The target is TsaE, a tRNA threonylcarbamoyladenosine biosynthesis protein from the Bacteroidota/Chlorobiota group: MDVEIFLSTSPEQTQEFGENFALRLKPGDVVAFYGELGAGKTEFIKGICAGFRVEEIVSSPTFTVVNQYEGVSRKEKPVTIFHVDLYRINSVAELREVGFEELIEDQQGVKLVEWAEYAVALLPPNRYDIHFYSDDDADSNARRIEVMQVVSPQSAHAVP

The starting design is a 63-residue minibinder: PPPPYVVIKLNSEGIATVFDRDGRVIGQQRFRNDDGDDDAYLAEIFRYGRRAAEEAQRRAERQ

Computed backbone of the complex, before any changes:
């Protein structure tokens, strides 16, 4: 398994890791975020957005489910970023009502999905999974961040 | 002391490589996942990388 593991001890360091990670993202890529509330998912997403030079205010779209930002790649090409927060979603039917299946299959935008465990069956087999863990050390601000690239020889998607 | 910089890359062969801020390798070791417990496996690799980074930090402070 190919994994990268980071130690982050501040929101700024988490953003720095996110900014560097953005260099790997291409149009159409999906990044699924896993971890408890306050584990650093949104801070990492702020870093990604900074890497794409997004100028909008980046915050978790808990009530709207989806925010859309406009950025620019290193190749000076426009990039749309979909920031998705599934925290309030309780069923596959709700996912369909908000248009998640169409969104996740978009070939132009980068999709950043918070609380992705609620939609695992609908995620594409080729994606990034990022897990956030609290460090049990007495220095309670520390986070272990694990970045995995999920790749399948069959690029099959779950049927909507 | 400031917390260490810890970045680890694990490849499909089980080789974990630890990097400093400049991208220089400061540690490398093979790990096996004999028990199939991925969480324990990655936690062990993280502890190795943290120790290697702490040691590199101590050496830099002595110079």
């Amino acid at each position: 398994m190919d994994v990268e593991i980071f130690l982050s001890t501040s929101p700024e360091q988490t953003q720095e890791f996110g900014e560097n990670f953005a260099l790997r993202l291409k149009p159409g890529d999906v990044v699924a975020f896993y971890g408890e509330l306050g584990a650093g998912k949104t801070e990492f997403i702020k870093g990604i957005c900074a890497g794409f030079r997004v100028e909008e205010i980046v915050s978790s779209p808990t009530f709207t489910v989806v925010n859309q930002y406009e950025g620019v790649s290193r190749k000076e090409k426009p990039v749309t970023i979909f920031h998705v927060d599934l925290y309030r979603i309780n069923s596959v039917a709700e996912l369909r009502e908000v248009g998640f299946e169409e969104l996740i299959e978009d070939q132009q935008g980068v999709k950043l999905v918070e609380w992705a465990e609620y939609a695992v069956a609908l995620l594409p087999p080729n994606r990034y999974d990022i897990h956030f863990y609290s460090d049990d050390d007495a220095d309670s601000n520390a986070r272990r961040i694990e970045v995995m690239q999920v790749v399948s020889p069959q690029s099959a998607h779950a049927v909507p | 002391p400031p917390p260490p910089y810890v970045v680890i890359k694990l490849n499909s062969e089980g080789i974990a490589t630890v990097f400093d801020r400049d991208g220089r390798v400061i540690g490398q070791q093979r790990f096996r996942n004999d028990d199939g417990d991925d969480d324990a496996y990655l936690a062990e690799i993280f502890r190795y990388g943290r120790r290697a980074a702490e040691e590199a930090q101590r050496r830099a402070e002595r110079q």

The site centres on a target strand. Binder Val6, Ile8 and Leu10 form backbone hydrogen bonds with target Leu7, Ile5 and Val3, respectively, and the binder's first helix covers those nonpolar side chains with Leu42, Ile45 and Phe46. Nearby, binder Lys9 and Arg50 form salt bridges with target Glu4 and Asp135. All structures and outcomes here are computed, with no experiment behind them.

## Round 1: Phe46Trp

If Phe46Trp is made, binding is predicted to be much poorer. Phe46 lies against target Ile5, Leu7 and Arg144, and the larger indole may fit that space badly. The variant cannot be placed reliably, so the starting sequence remains the working design.

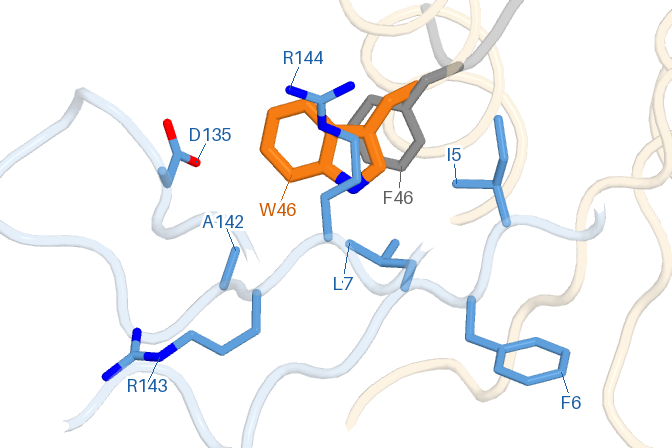
Phe46Trp near target Ile5, Leu7 and Arg144, with the old side chain gray, the new one orange and target residues blue. Throughout, dashed lines are the polar contacts of just the one model drawn; the text counts only contacts that most of the models share.

## Round 2: Asn11Val + Ser12Gln + Leu42Tyr

Asn11Val + Ser12Gln + Leu42Tyr is predicted to strongly disfavor complex formation. Originally, Asn11 grazes target Met1 and Asp2, Ser12 has a backbone hydrogen bond to Asp2, and Leu42 meets target Met1, Val3 and Glu146. No dependable complex emerges, and no single mutation can be blamed.

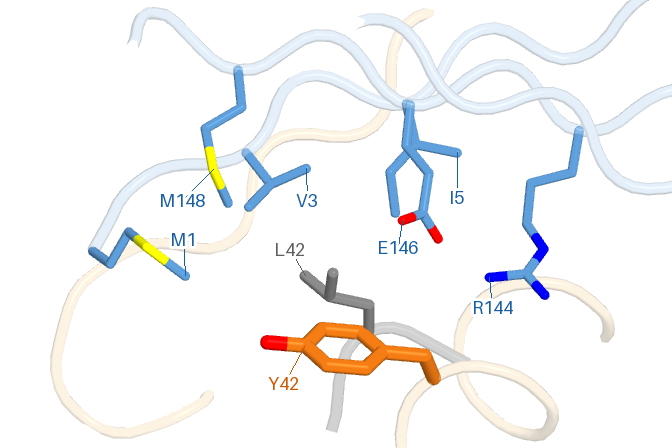
Leu42Tyr among target Met1, Val3, Ile5 and Glu146.

## Round 3: Asp39His

In a word, the prediction for Asp39His is better. On the helix, Asp39 hardly reaches target Tyr133, whereas histidine rests against it. An imidazole ring plausibly suits this aromatic neighbour better than a short carboxylate does. His39 joins the working design.

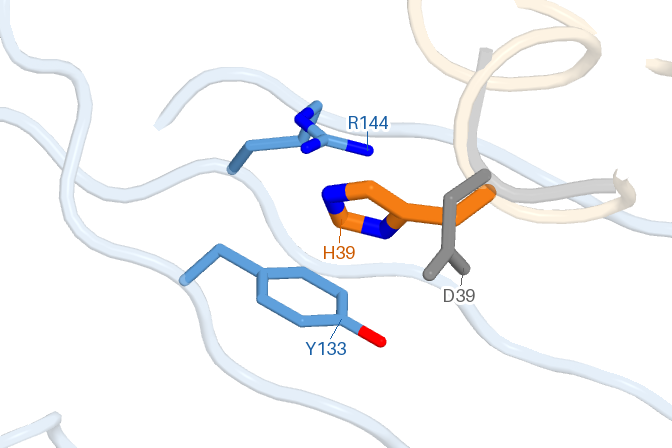
Asp39His beside target Tyr133 and Arg144.

## Round 4: Val7Thr

One would expect the Val7Thr variant to bind more weakly than the working design. Val7, on the binder strand, touches target Phe6 and Phe17, while the similarly shaped but more polar threonine keeps only Phe6. Giving up a nonpolar contact with nothing in return may explain the cost, and Val7 stays.

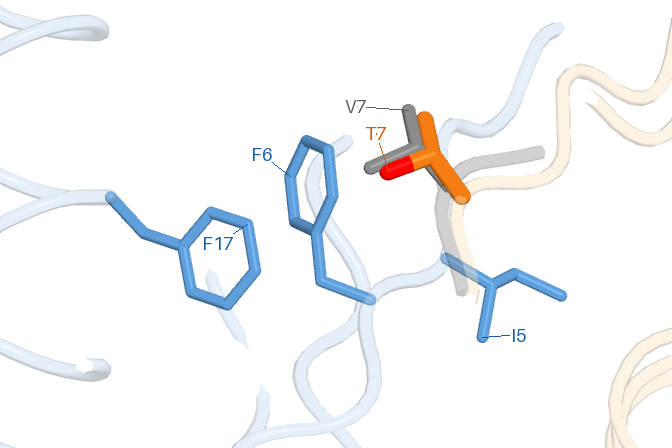
Val7Thr beside target Phe6 and Phe17.

## Round 5: Phe46Trp

Phe46Trp, now alongside His39, is flagged for a large predicted affinity loss. The fit of phenylalanine against target Ile5, Leu7 and Arg144 again gives way to an uncertain arrangement, so His39 does not appear to rescue the bulkier ring.

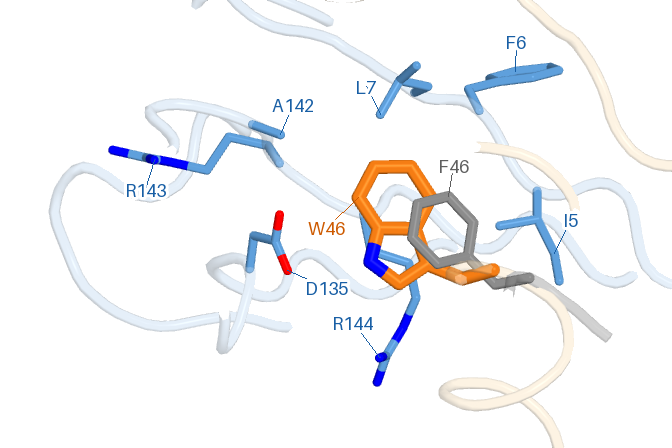
Phe46Trp near target Ile5, Leu7, Asp135 and Arg144.

## Round 6: Ile45Val

As far as predicted binding goes, Ile45Val is neutral. Valine is a carbon shorter but still reaches target Ile5 from the helix, although binder Leu10 loses its packing against target Val3. The trim seems tolerated, but the working design keeps Ile45.

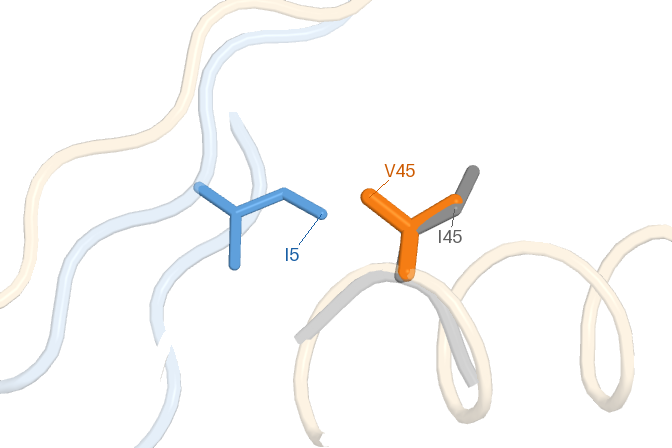
Ile45Val next to target Ile5.

## Round 7: Val7Thr + Phe46Trp

With Val7Thr + Phe46Trp, binding is expected to be far poorer. The pair alters both the strand's contact with target Phe6 and Phe17 and the helix's contact with target Ile5, Leu7 and Arg144. The new geometry is unresolved, but each mutation is already unfavorable alone.

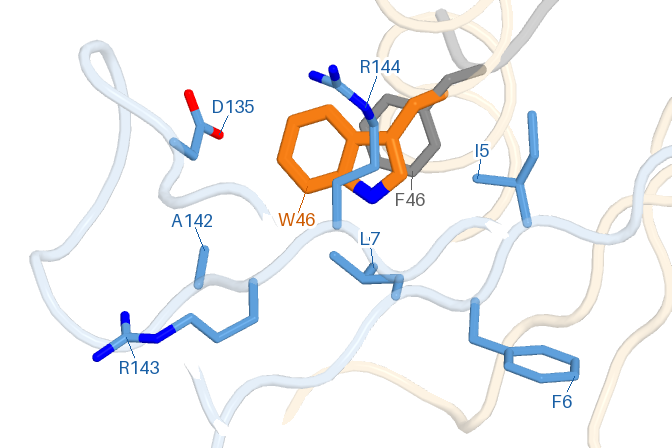
Phe46Trp in the double mutant, near target Ile5, Leu7 and Arg144.

## Round 8: Ile8Leu + Asp38Asn

Ile8Leu + Asp38Asn, as modelled, strongly disfavors complex formation. Ile8 pairs with target Ile5 through the backbone and also presses against it, while Asp38 on the helix touches target Met1. Leucine lacks the beta branching that suits strands, which may matter, but there is no trustworthy structure and neither mutation is tested alone.

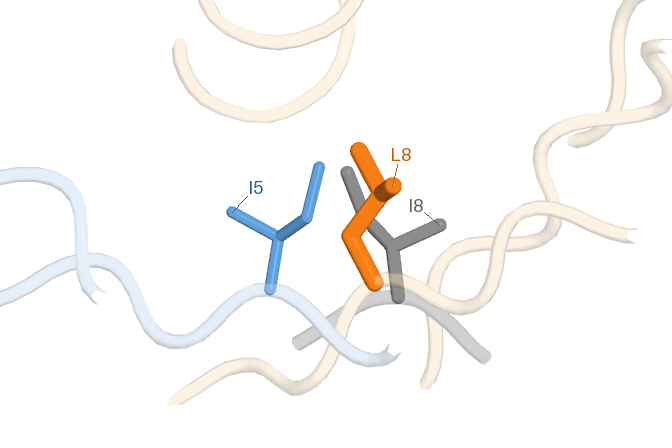
Ile8Leu next to target Ile5.

## Round 9: Pro4Phe + Ala43Gln

Put briefly, the forecast for Pro4Phe + Ala43Gln is much worse. Both original residues make only glancing contact. In the opening loop Phe4 gains a backbone hydrogen bond to target Gln13, and on the helix Gln43 leans on target Arg144.

Elsewhere, binder Tyr5 reaches target Phe17 and Asn20, and binder Arg21 pairs with target Glu16. However, binder Pro3 and Leu42 slip off target Thr9 and Val3, and the Lys9 salt bridge breaks. These losses may outweigh the gains, though they do not clearly explain so large a drop.

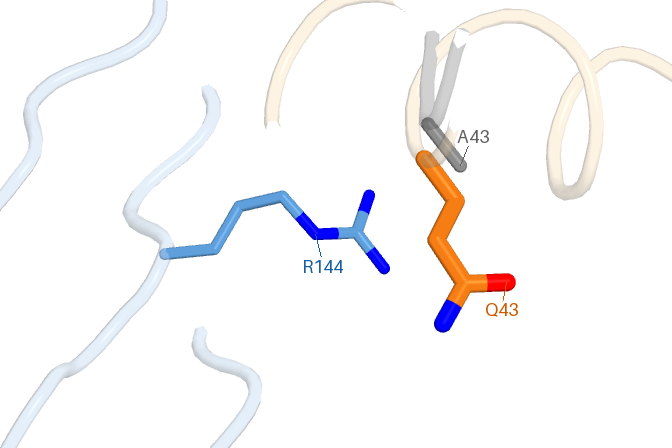
Ala43Gln beside target Arg144.

## Round 10: Asn11Pro

One would expect Asn11Pro to bind far more weakly than the working design. Either residue only brushes target Met1 and Asp2, but proline restricts the backbone and has no amide hydrogen, so it may distort the strand's end. Binder Pro3, Leu10 and Leu42 lose their packing with target Thr9, Val3 and Met1, respectively. New contacts from binder Tyr5 and Arg21 to target Phe17 and Glu16 apparently do not compensate.

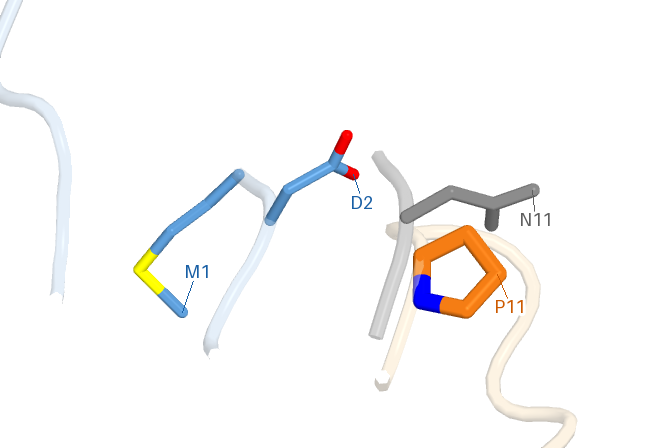
Asn11Pro near target Met1 and Asp2.

## Round 11: Val7Thr + His39Asn + Ile45Val

Val7Thr + His39Asn + Ile45Val is flagged for a predicted affinity loss. Thr7 gives up target Phe17, Asn39 scarcely reaches target Tyr133, and Val45 keeps target Ile5 while binder Leu10 again leaves target Val3's side chain. Since Ile45Val alone is neutral, the other two are the likelier causes.

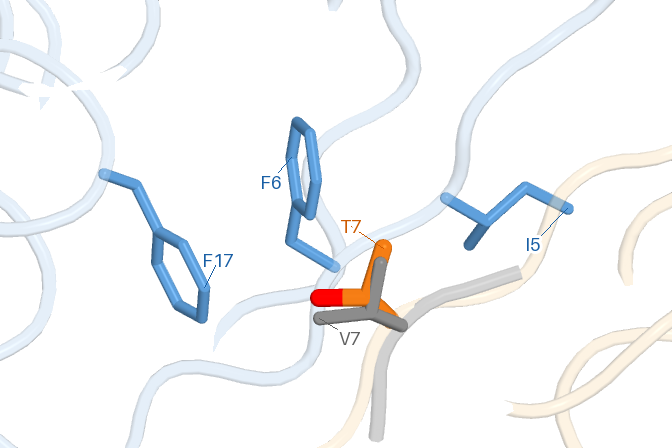
Val7Thr in the triple mutant, beside target Phe6 and Phe17.

## Round 12: Ile8Asn + Asn11Tyr + Ile45Met

For computed binding, Ile8Asn + Asn11Tyr + Ile45Met is highly detrimental. Ile8 and Ile45 both cover target Ile5, while Asn11 sits at the fringe. A polar amide at position 8 could spoil that nonpolar cluster, but the variant's placement is too uncertain to tell.

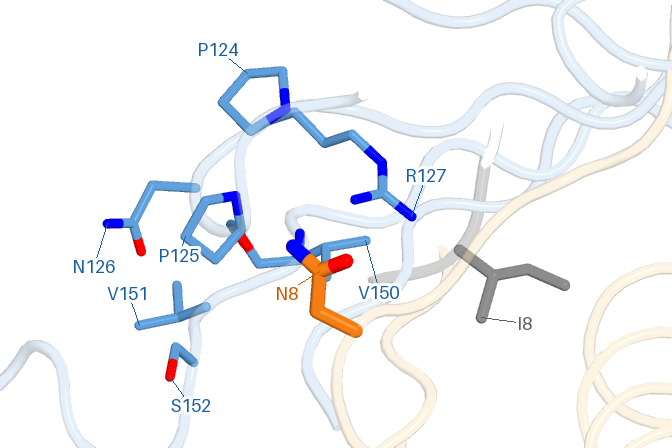
Ile8Asn, with the variant laid onto the earlier design's pose and target Pro124 to Arg127 and Val150 to Ser152 drawn.

## Round 13: Pro4Ile + Val7Tyr

If Pro4Ile + Val7Tyr is made, binding is predicted to be better. Tyr7 leaves target Phe17 but keeps Phe6, and its long, hydroxyl-tipped side chain lies against target Glu4, to which the residue hydrogen bonds. Ile4 only skims target Leu7 and Gln13. Binder Phe46 gains target Asp135, while Pro3's contact with target Thr9 and the Lys9 salt bridge disappear. The contacts point toward Tyr7, but its effect is not isolated. Both mutations enter the working design.

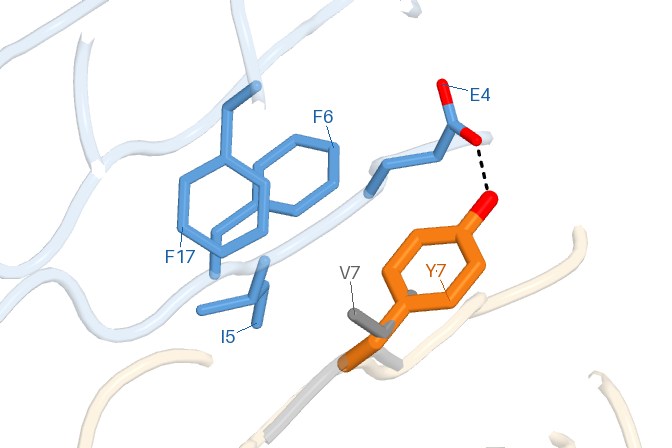
Val7Tyr among target Glu4, Phe6 and Phe17.

## Round 14: Pro3Leu + Tyr7Thr + Phe46Trp

Pro3Leu + Tyr7Thr + Phe46Trp is expected to disfavor complex formation sharply. Leu3 stays marginal near target Thr9 and Gln13, and Thr7 loses target Glu4. Trp46 keeps its predecessor's partners and adds target Ala142 and Arg143. Binder Tyr5 and Arg21 gain target Glu16 and binder Arg50 gains target Leu7, but Leu42 parts from target Met1. Earlier rounds make tryptophan the main suspect, since touching more residues need not mean fitting better.

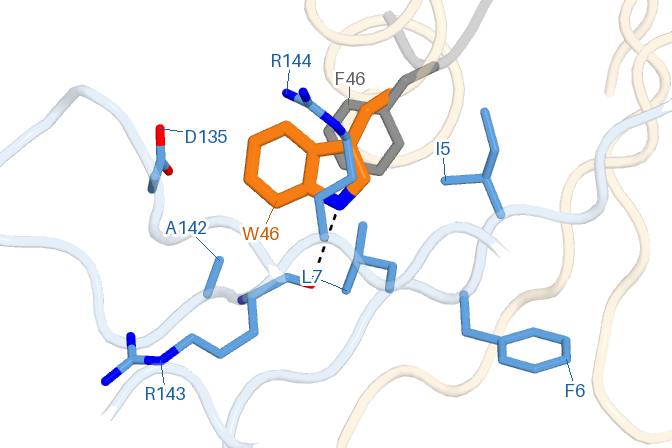
Phe46Trp near target Leu7, Ala142, Arg143 and Arg144.

## Round 15: Pro3Leu + Tyr5Pro + Tyr7Thr

The one-word prediction for Pro3Leu + Tyr5Pro + Tyr7Thr is better. Leu3 now settles on target Leu7, with backbone hydrogen bonds to target Thr9 and Gln13. Pro5 sits against target Gln13 and Phe17, which Tyr5 only grazes, while Thr7 keeps target Phe6 and loses Glu4. Binder Arg21 and Arg47 gain salt bridges to target Glu16 and Asp136, and Phe46 reaches target Arg143.

Proline may hold the loop in a useful shape while covering the Phe17 surface that threonine misses, though it is not tested alone. All three mutations are carried forward.

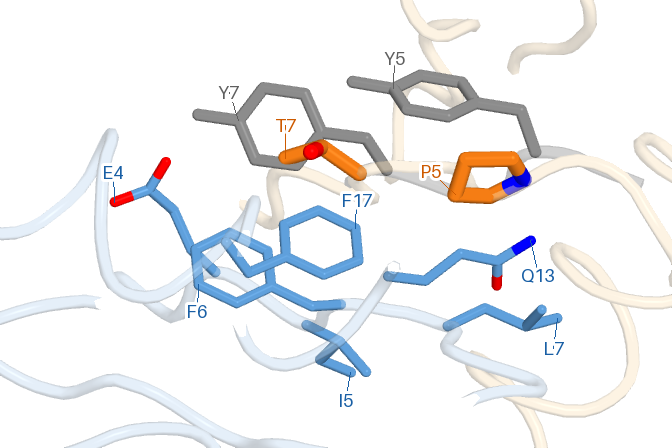
Tyr7Thr and Tyr5Pro near target Glu4, Phe6, Gln13 and Phe17.

## Round 16: His39Met + Leu42Tyr

One would expect His39Met + Leu42Tyr to bind more weakly than the working design. Met39 still meets target Tyr133. Tyr42 keeps target Val3, Ile5 and Glu146 but trades Met1 for Met148, and binder Asp38 also loses Met1. The larger ring may displace the target's N-terminus, though losing histidine could contribute too. Neither mutation is kept.

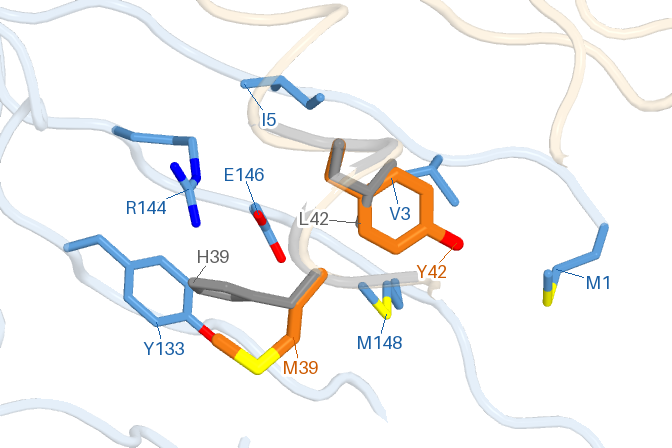
Leu42Tyr and His39Met near target Met1, Val3, Tyr133 and Met148.

## The final design

The best design comes from round 15 and is predicted to bind far better than the start. It carries Pro3Leu + Pro4Ile + Tyr5Pro + Val7Thr + Asp39His: PPLIPVTIKLNSEGIATVFDRDGRVIGQQRFRNDDGDDHAYLAEIFRYGRRAAEEAQRRAERQ

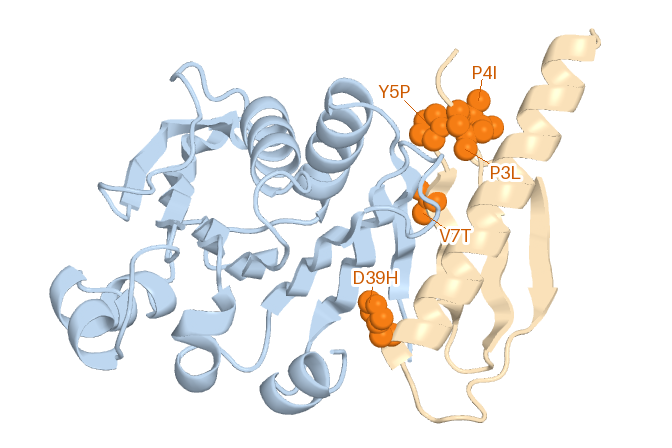
The final complex, with the target pale blue, the binder pale orange and side chains that differ from the start as orange spheres.

The predictions favor a binder strand whose Val6, Ile8 and Leu10 pair with target Leu7, Ile5 and Val3, backed by nonpolar helix residues: leucine at 42, isoleucine or valine at 45, and phenylalanine at 46. Around this core, they favor histidine at 39 against target Tyr133, a loop with Leu3 and Pro5 reaching target Thr9, Gln13 and Phe17, and arginines facing target Glu16 and Asp135 to Asp137. Position 7 covers target Phe6, and threonine seems acceptable there when Pro5 covers Phe17.

They argue most clearly against tryptophan at 46 and proline at 11. Replacing Ile8 or placing tyrosine at 42 also looks risky, though that evidence comes only from combined mutations.